# Design review: a minibinder for an Alicyclobacillus UPF0102 protein

Target, UPF0102 protein SAMN05421543_10720: MTRRALGRFGERFAAEYLERALGWRVERKNWRCRWGELDLVARTPSGVLVIVEVRTRRTDGYGAALESVTAGKRARLARLTRRLLADWTGPAPAVVRVDVIGLTVRGRRVVAMEHIRGAIESVCDE

Starting binder, 63 residues: MSEEEWREVEFGGYRLRFSSEEAYEEYLKAQSEFLEELTELMDSMSTEEFREFWRSFIEKFAQ

In silico complex, binder last:
Amino acid sequence: MTRRALGRFGERFAAEYLERALGWRVERKNWRCRWGELDLVARTPSGVLVIVEVRTRRTDGYGAALESVTAGKRARLARLTRRLLADWTGPAPAVVRVDVIGLTVRGRRVVAMEHIRGAIESVCDE
Amino acid sequence: MSEEEWREVEFGGYRLRFSSEEAYEEYLKAQSEFLEELTELMDSMSTEEFREFWRSFIEKFAQ
Repeated sequence: MTRRALGRFGERFAAEYLERALGWRVERKNWRCRWGELDLVARTPSGVLVIVEVRTRRTDGYGAALESVTAGKRARLARLTRRLLADWTGPAPAVVRVDVIGLTVRGRRVVAMEHIRGAIESVCDE
Repeated sequence: MSEEEWREVEFGGYRLRFSSEEAYEEYLKAQSEFLEELTELMDSMSTEEFREFWRSFIEKFAQ
């Protein structure tokens, strides 16, 4: 499985988990603007808008996939989130959060998952 | 018995706590088996079947 195919597999698995296990609604997949891409944009049953960054790795690689999200990545996610909200046409979110889902894959099967809620506490920085 | 705050993780929207390395290792093995099985079956499951399958796993470790 190529790196691009691995990423798409991970995003699909994460979307299924969010919708079917947690009852969230995935409202955008792979949202793009000229500054980058957001993997998943979802909404909890209580109306919280959650940007979900999905990180996927193979087991045969060294894999602290969720060890940290760098300050640069956090800043980029916050900027992309603000641009998403500027173009938002759905119900206005009262609360916005960024989560990270890390997946470890062996072959074509998920063998580990970690979901970190609120990996970025604020999207109003700037 | 010595009490240690060994590890707390969140999985499936639940907080799971493990008071020993042995209990945590057991969880990791069970999680791997669960996720592998889910990967094979999820495309053939209804949403209710999926949720029930997930809940059944969580209930083994959520106390």

The target site has a helical side, including Arg12, Phe13, Tyr17, Arg20 and Ala21, and a strand side, where Val110, Val111, Ala112 and Met113 lie among Arg106, Arg109 and Arg117. The binder's first helix spans both sides, its second helix meets the helical side, and its first strand reaches target Met113 and Arg117.

All structures and binding outcomes here are computed, not measured. Each round makes replacements in the incumbent, the best design so far.

## The helical side and central patch

Round 1 changes Met45 to Trp in the loop between the binder's helices, where the backbone hydrogen-bonds to target Arg20. Following this replacement, the target is predicted to be bound less well, so the starting design stays. The backbone bond survives and the indole adds no contact, which leaves the loss unexplained.

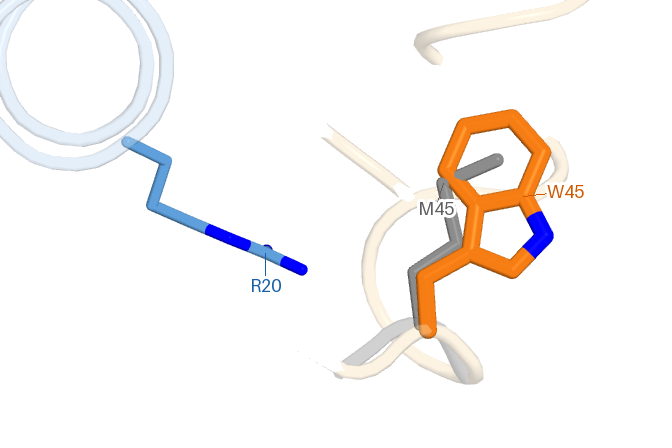
Met45 to Trp beside target Arg20, with the old side chain gray, the new one orange and the target's residues blue. The close-ups each come from a single predicted structure, whose polar contacts are dashed; the discussion ignores those that don't recur across predictions.

Round 2 changes Trp54 to Val in the second helix, where the indole rests against target Tyr17, Ala21 and Met113. The variant's modelled binding is judged better, and it becomes the incumbent. Valine keeps only the Ala21 contact. Elsewhere, binder Gly12 gains a backbone hydrogen bond to target Tyr17, while binder Leu38 leaves target Phe13. Removing the bulky ring may let Tyr17 settle against the binder's loop.

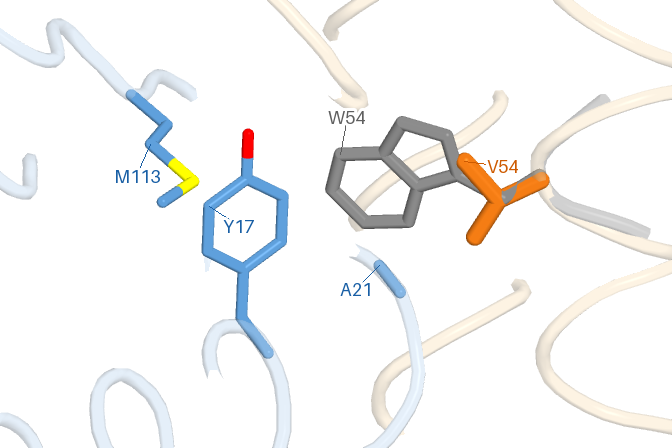
Trp54 to Val, with target Tyr17, Ala21 and Met113.

Round 3 combines Gln31 to Pro, Leu35 to Phe and Arg51 to Pro. In the first helix, Gln31 hydrogen-bonds to the backbone of target Met113, and Leu35 nestles among target Phe13, Val110, Ala112 and Met113. Arg51, in the second, grazes target Arg20. After these replacements, the binder shows a large loss in predicted affinity, and the incumbent stays. No reliable pose emerges. Proline may disrupt both helices and phenylalanine may crowd the center, but their effects cannot be separated.

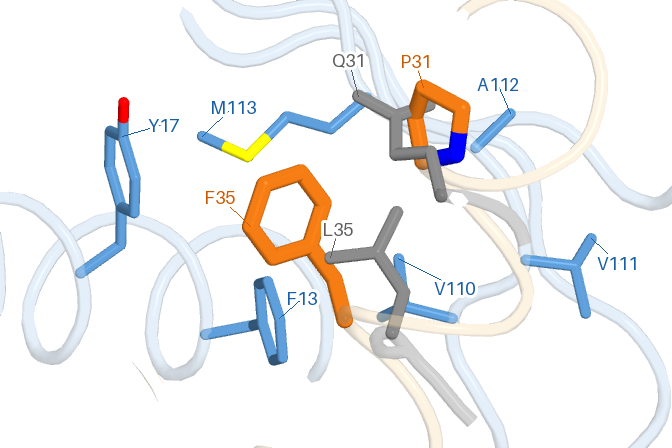
Leu35 to Phe and Gln31 to Pro, overlaid on the earlier design's pose, with target Phe13, Tyr17 and Val110 through Met113.

Round 4 pairs Phe11 to Leu with Glu40 to Ile. Phe11, on the first strand, lies against target Tyr17 and Met113, while Glu40, on the first helix, contacts target Arg109 and forms a salt bridge with it. The target is expected to be bound about as well as by the incumbent, which is retained. Leu11 only brushes its partners, and Ile40 touches Arg109 without the bridge. Binder Leu35 and Val54 lose their contacts with target Phe13 and Ala21, respectively. Binder Arg15 also parts from target Arg117, and relief of that repulsion may offset the losses.

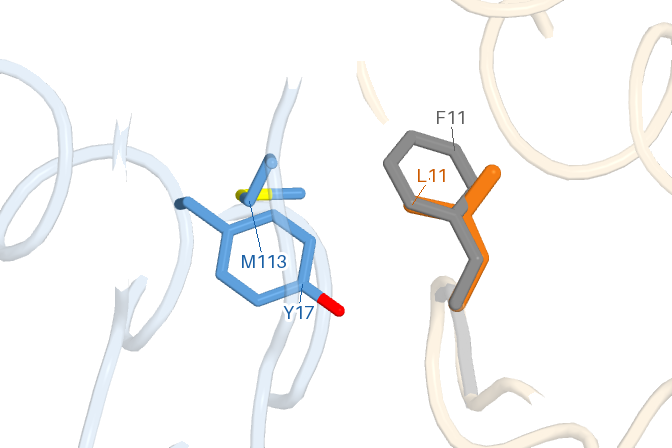
Phe11 to Leu, with target Tyr17 and Met113.

## The strand-side arginines

Round 5 changes Glu10 to Asp and Glu36 to Met. Glu10, on the first strand, rests against target Arg117. Glu36, on the first helix, forms a salt bridge with target Arg106, contacts Arg109 and Val111, and shares a backbone hydrogen bond with Val110. The variant's computed binding is judged better, and both replacements carry forward. Asp10 adds a salt bridge to Arg117, while Met36 gives up the Arg106 bridge and keeps the other contacts. The shorter acid may align better, and methionine may suit the nonpolar surface of Val111, but neither is tested alone.

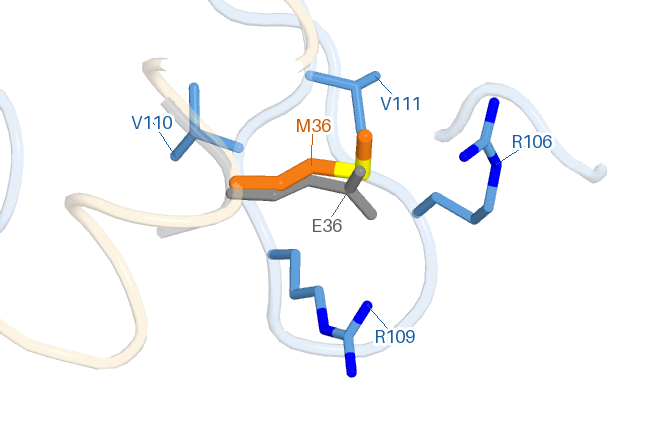
Glu36 to Met, with target Arg106, Arg109, Val110 and Val111.

Round 6 combines Ser32 to Glu, Glu52 to Asp and Ile58 to Ala. Ser32, on the first helix, hydrogen-bonds to the backbone of target Val111; the other two, on the second helix, have no stable target contact. After these replacements, the binder shows a predicted gain in affinity and becomes the incumbent. Glu32 lies against Val111 and forms a salt bridge with target Arg106, which lost its acidic partner in round 5. Binder Phe50 also takes over from Phe11 in packing against target Tyr17. The restored charge pair is a plausible cause, though the gain belongs to the three replacements together.

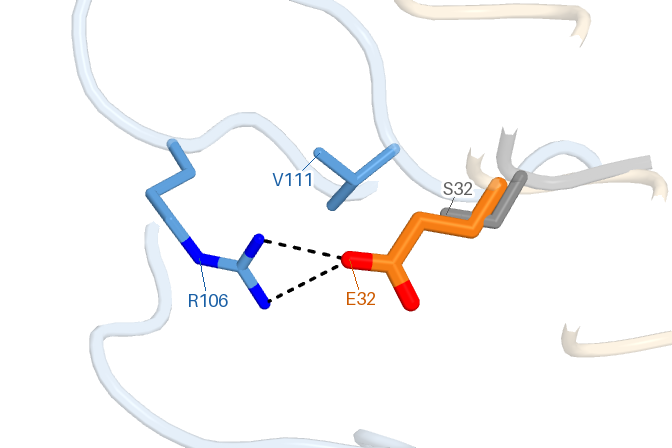
Ser32 to Glu, with target Arg106 and Val111.

## Around target Ala21, Tyr17 and Ala112

Round 7 changes Arg55 to His, at a second-helix position with no lasting target contact. Following this replacement, the target is predicted to be bound about equally well, and the incumbent stays. Histidine hydrogen-bonds to the backbone of target Ala21, perhaps only trading one bond with water for another with protein.

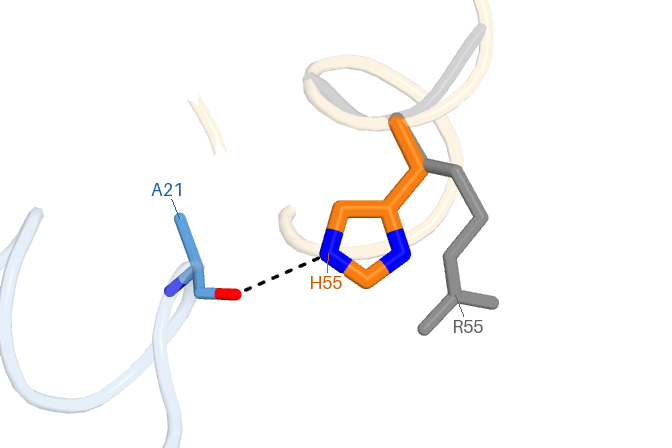
Arg55 to His, with target Ala21.

Round 8 pairs Gly12 to Tyr with Leu35 to Phe. The loop glycine's backbone bonds to target Tyr17, and Leu35 sits against target Val110, Ala112 and Met113. The variant's modelled binding is judged far worse, and it is dropped. It cannot be placed on the target with confidence. Both variants carrying Phe35 fare badly, suggesting that this patch lacks room for a rigid ring. Phe35 is never isolated, however, and replacing a flexible glycine could itself distort the loop.

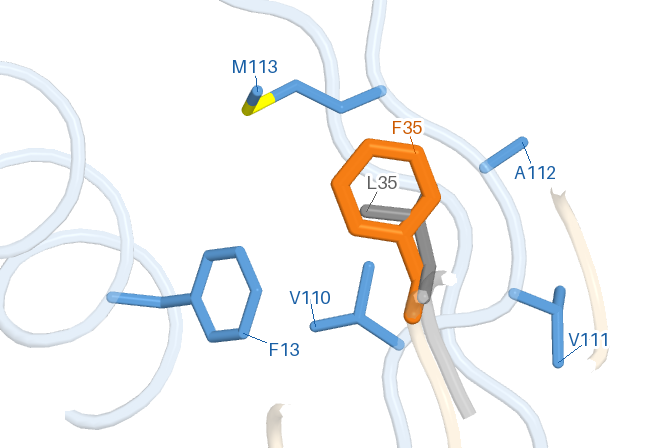
Leu35 to Phe, with target Phe13 and Val110 through Met113.

## The periphery and target Arg109

Round 9 changes Glu4 to Asn in the binder's opening loop, which makes no steady target contact there. The binder shows predicted parity in affinity, and Glu4 stays. Asparagine finds no partner either, so this charge probably matters little.

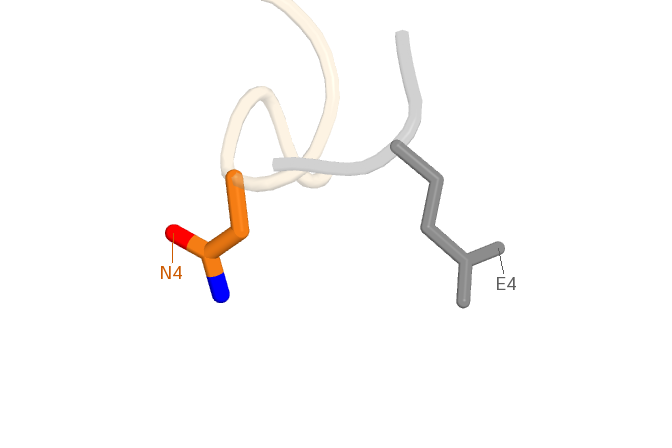
Glu4 to Asn, with the old binder overlaid on the new pose and no target residue near enough to draw.

Round 10 changes Arg15 to Ile and Glu40 to Asp. Arg15, on the second strand, sits near the like charge of target Arg117, and Glu40 now only skims target Arg109. The target is expected to be bound as well as by the incumbent, and neither replacement is kept. Ile15 removes the close pairing of positive charges, while Asp40 contacts Arg109 and forms a salt bridge. Both look favorable, so the contacts do not explain the tie.

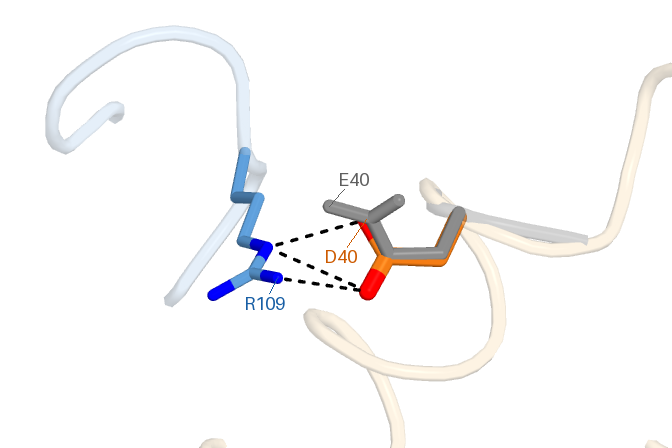
Glu40 to Asp, with target Arg109.

Round 11 makes Glu40 to Asp alone, again replacing a glancing contact with target Arg109. Its computed binding is judged equivalent, and Glu40 stays. The packing and salt bridge reappear, suggesting that this pair adds little and that Ile15 was not masking a gain in round 10.

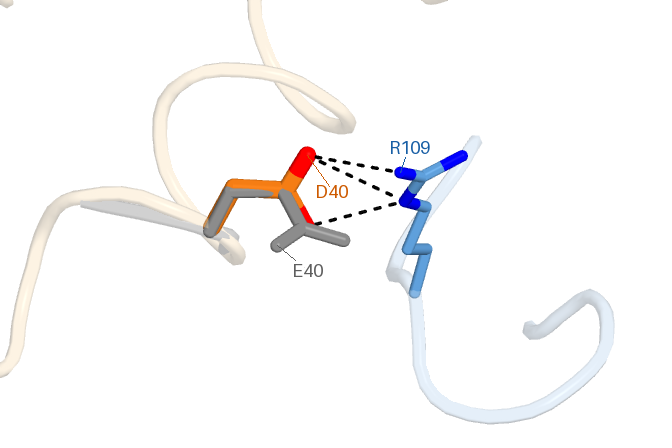
Glu40 to Asp beside target Arg109.

Round 12 changes Val9 to Ala, at a first-strand position without a regular target partner. Afterward the binder shows about the same predicted affinity, and valine is retained. Alanine also makes no steady contact, and the strand appears to tolerate the smaller side chain.

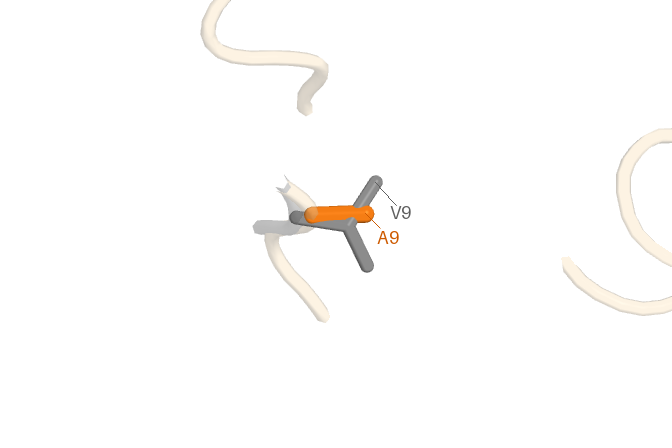
Val9 to Ala, with no target residue near enough to draw.

Round 13 changes Thr47 to Leu, where the second helix leans on target Arg20. Following this replacement, the target is predicted to be bound equally well, so the incumbent stands. Leucine keeps the same contact, and its added nonpolar surface apparently finds nothing more to cover.

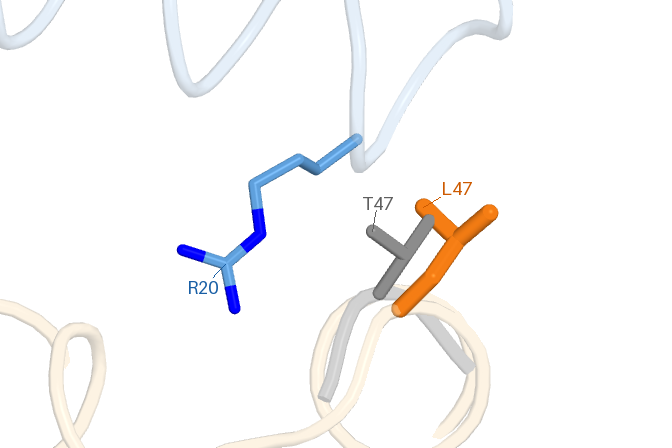
Thr47 to Leu, with target Arg20.

Round 14 combines Trp6 to Tyr and Ser20 to Thr, both in binder loops, with Arg55 to His. None of the original residues holds a target contact. The variant's modelled binding is judged equivalent, and it is set aside. The loop residues remain unengaged, while His55 again bonds to the backbone of target Ala21, supporting the inference that this bond is worth little.

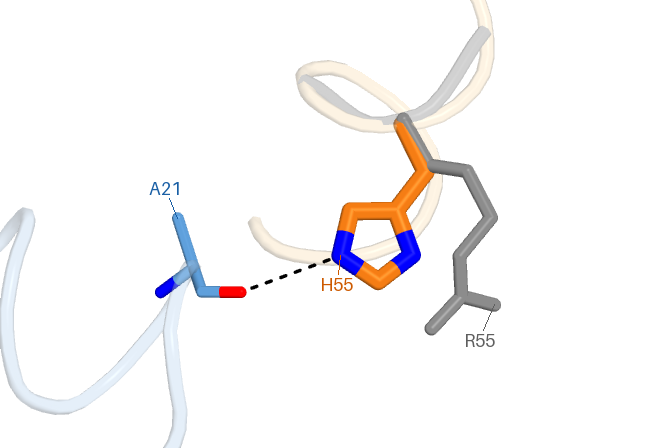
Arg55 to His beside target Ala21.

Round 15 reverses two charges, Glu3 to Lys in the opening loop and Glu59 to Arg in the second helix. Neither glutamate steadily touches the target. The binder shows parity in predicted affinity, and both glutamates stay. The new side chains also lack partners and are probably too far from the target's arginines to matter.

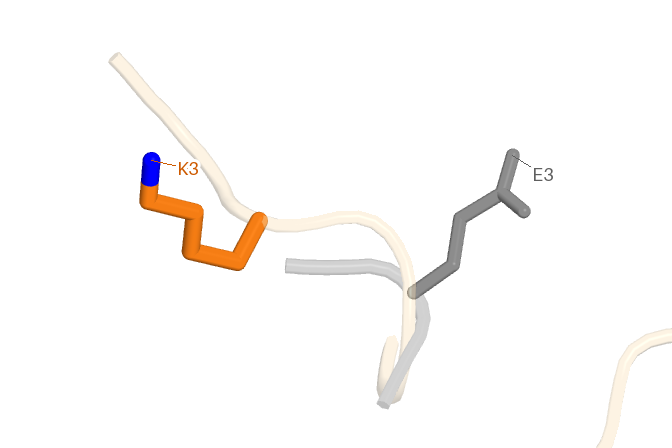
Glu3 to Lys, with the old binder overlaid on the new pose and no target residue near enough to draw.

Round 16 changes Glu40 to Lys, reversing the charge that brushes target Arg109. The target is expected to be bound about as well as by the incumbent, which stays. Lysine puts a positive charge near Arg109 at no evident cost. With acidic, nonpolar and basic residues all tolerated at binder position 40, water may be screening this contact.

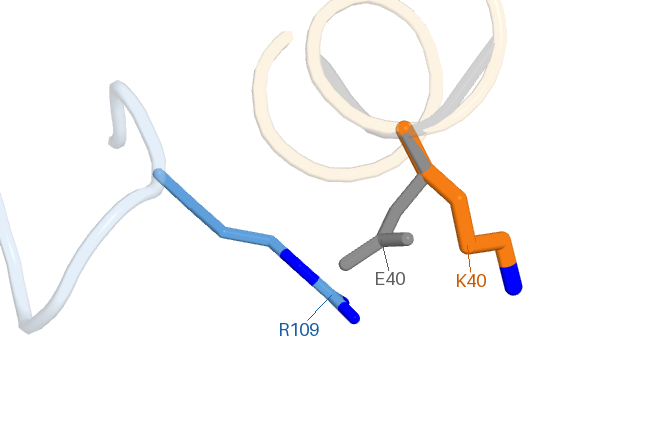
Glu40 to Lys, with target Arg109.

## The whole interface

The best design comes from round 6 and carries Glu10 to Asp, Ser32 to Glu, Glu36 to Met, Glu52 to Asp, Trp54 to Val and Ile58 to Ala. It is predicted to bind far better than the start, with a confidently modelled interface.

Final binder: MSEEEWREVDFGGYRLRFSSEEAYEEYLKAQEEFLMELTELMDSMSTEEFRDFVRSFAEKFAQ

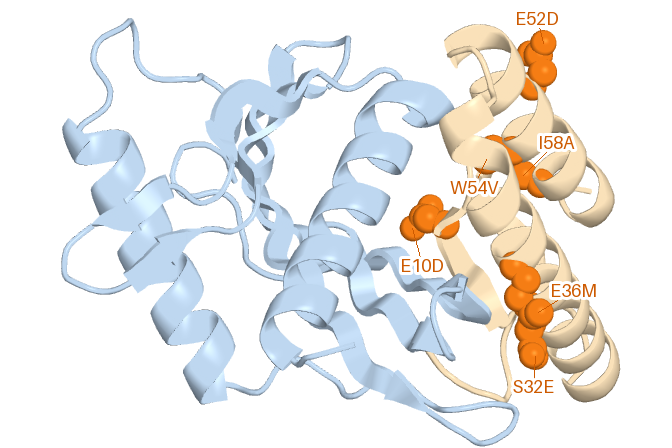
The final complex, with the target pale blue, the binder pale orange and side chains that differ from the start as orange spheres.

The predictions favor a nonpolar first-helix face, with binder Leu35 and Met36 against target Val110 through Met113, and binder Leu38 and Met42 against target Phe13. Binder Gln31, Met36 and Thr39 hydrogen-bond to the target strand's backbone. Around this center, the favored design places acids at binder positions 10, 32 and 43, opposite target Arg117, Arg106 and Arg12, though their individual contributions are untested.

On the helical side, the clearest preference is for compact valine over tryptophan at binder position 54. Binder Phe50 supplies aromatic packing there, the Gly12 backbone bonds to target Tyr17, and the backbone of binder Met45 and Ser46 holds target Arg20.

The predictions disfavor tryptophan at binder position 45 and, on evidence from combined replacements only, helix prolines and aromatic rings at positions 12 and 35. Extra polar contacts at positions 40 and 55 bring no predicted gain.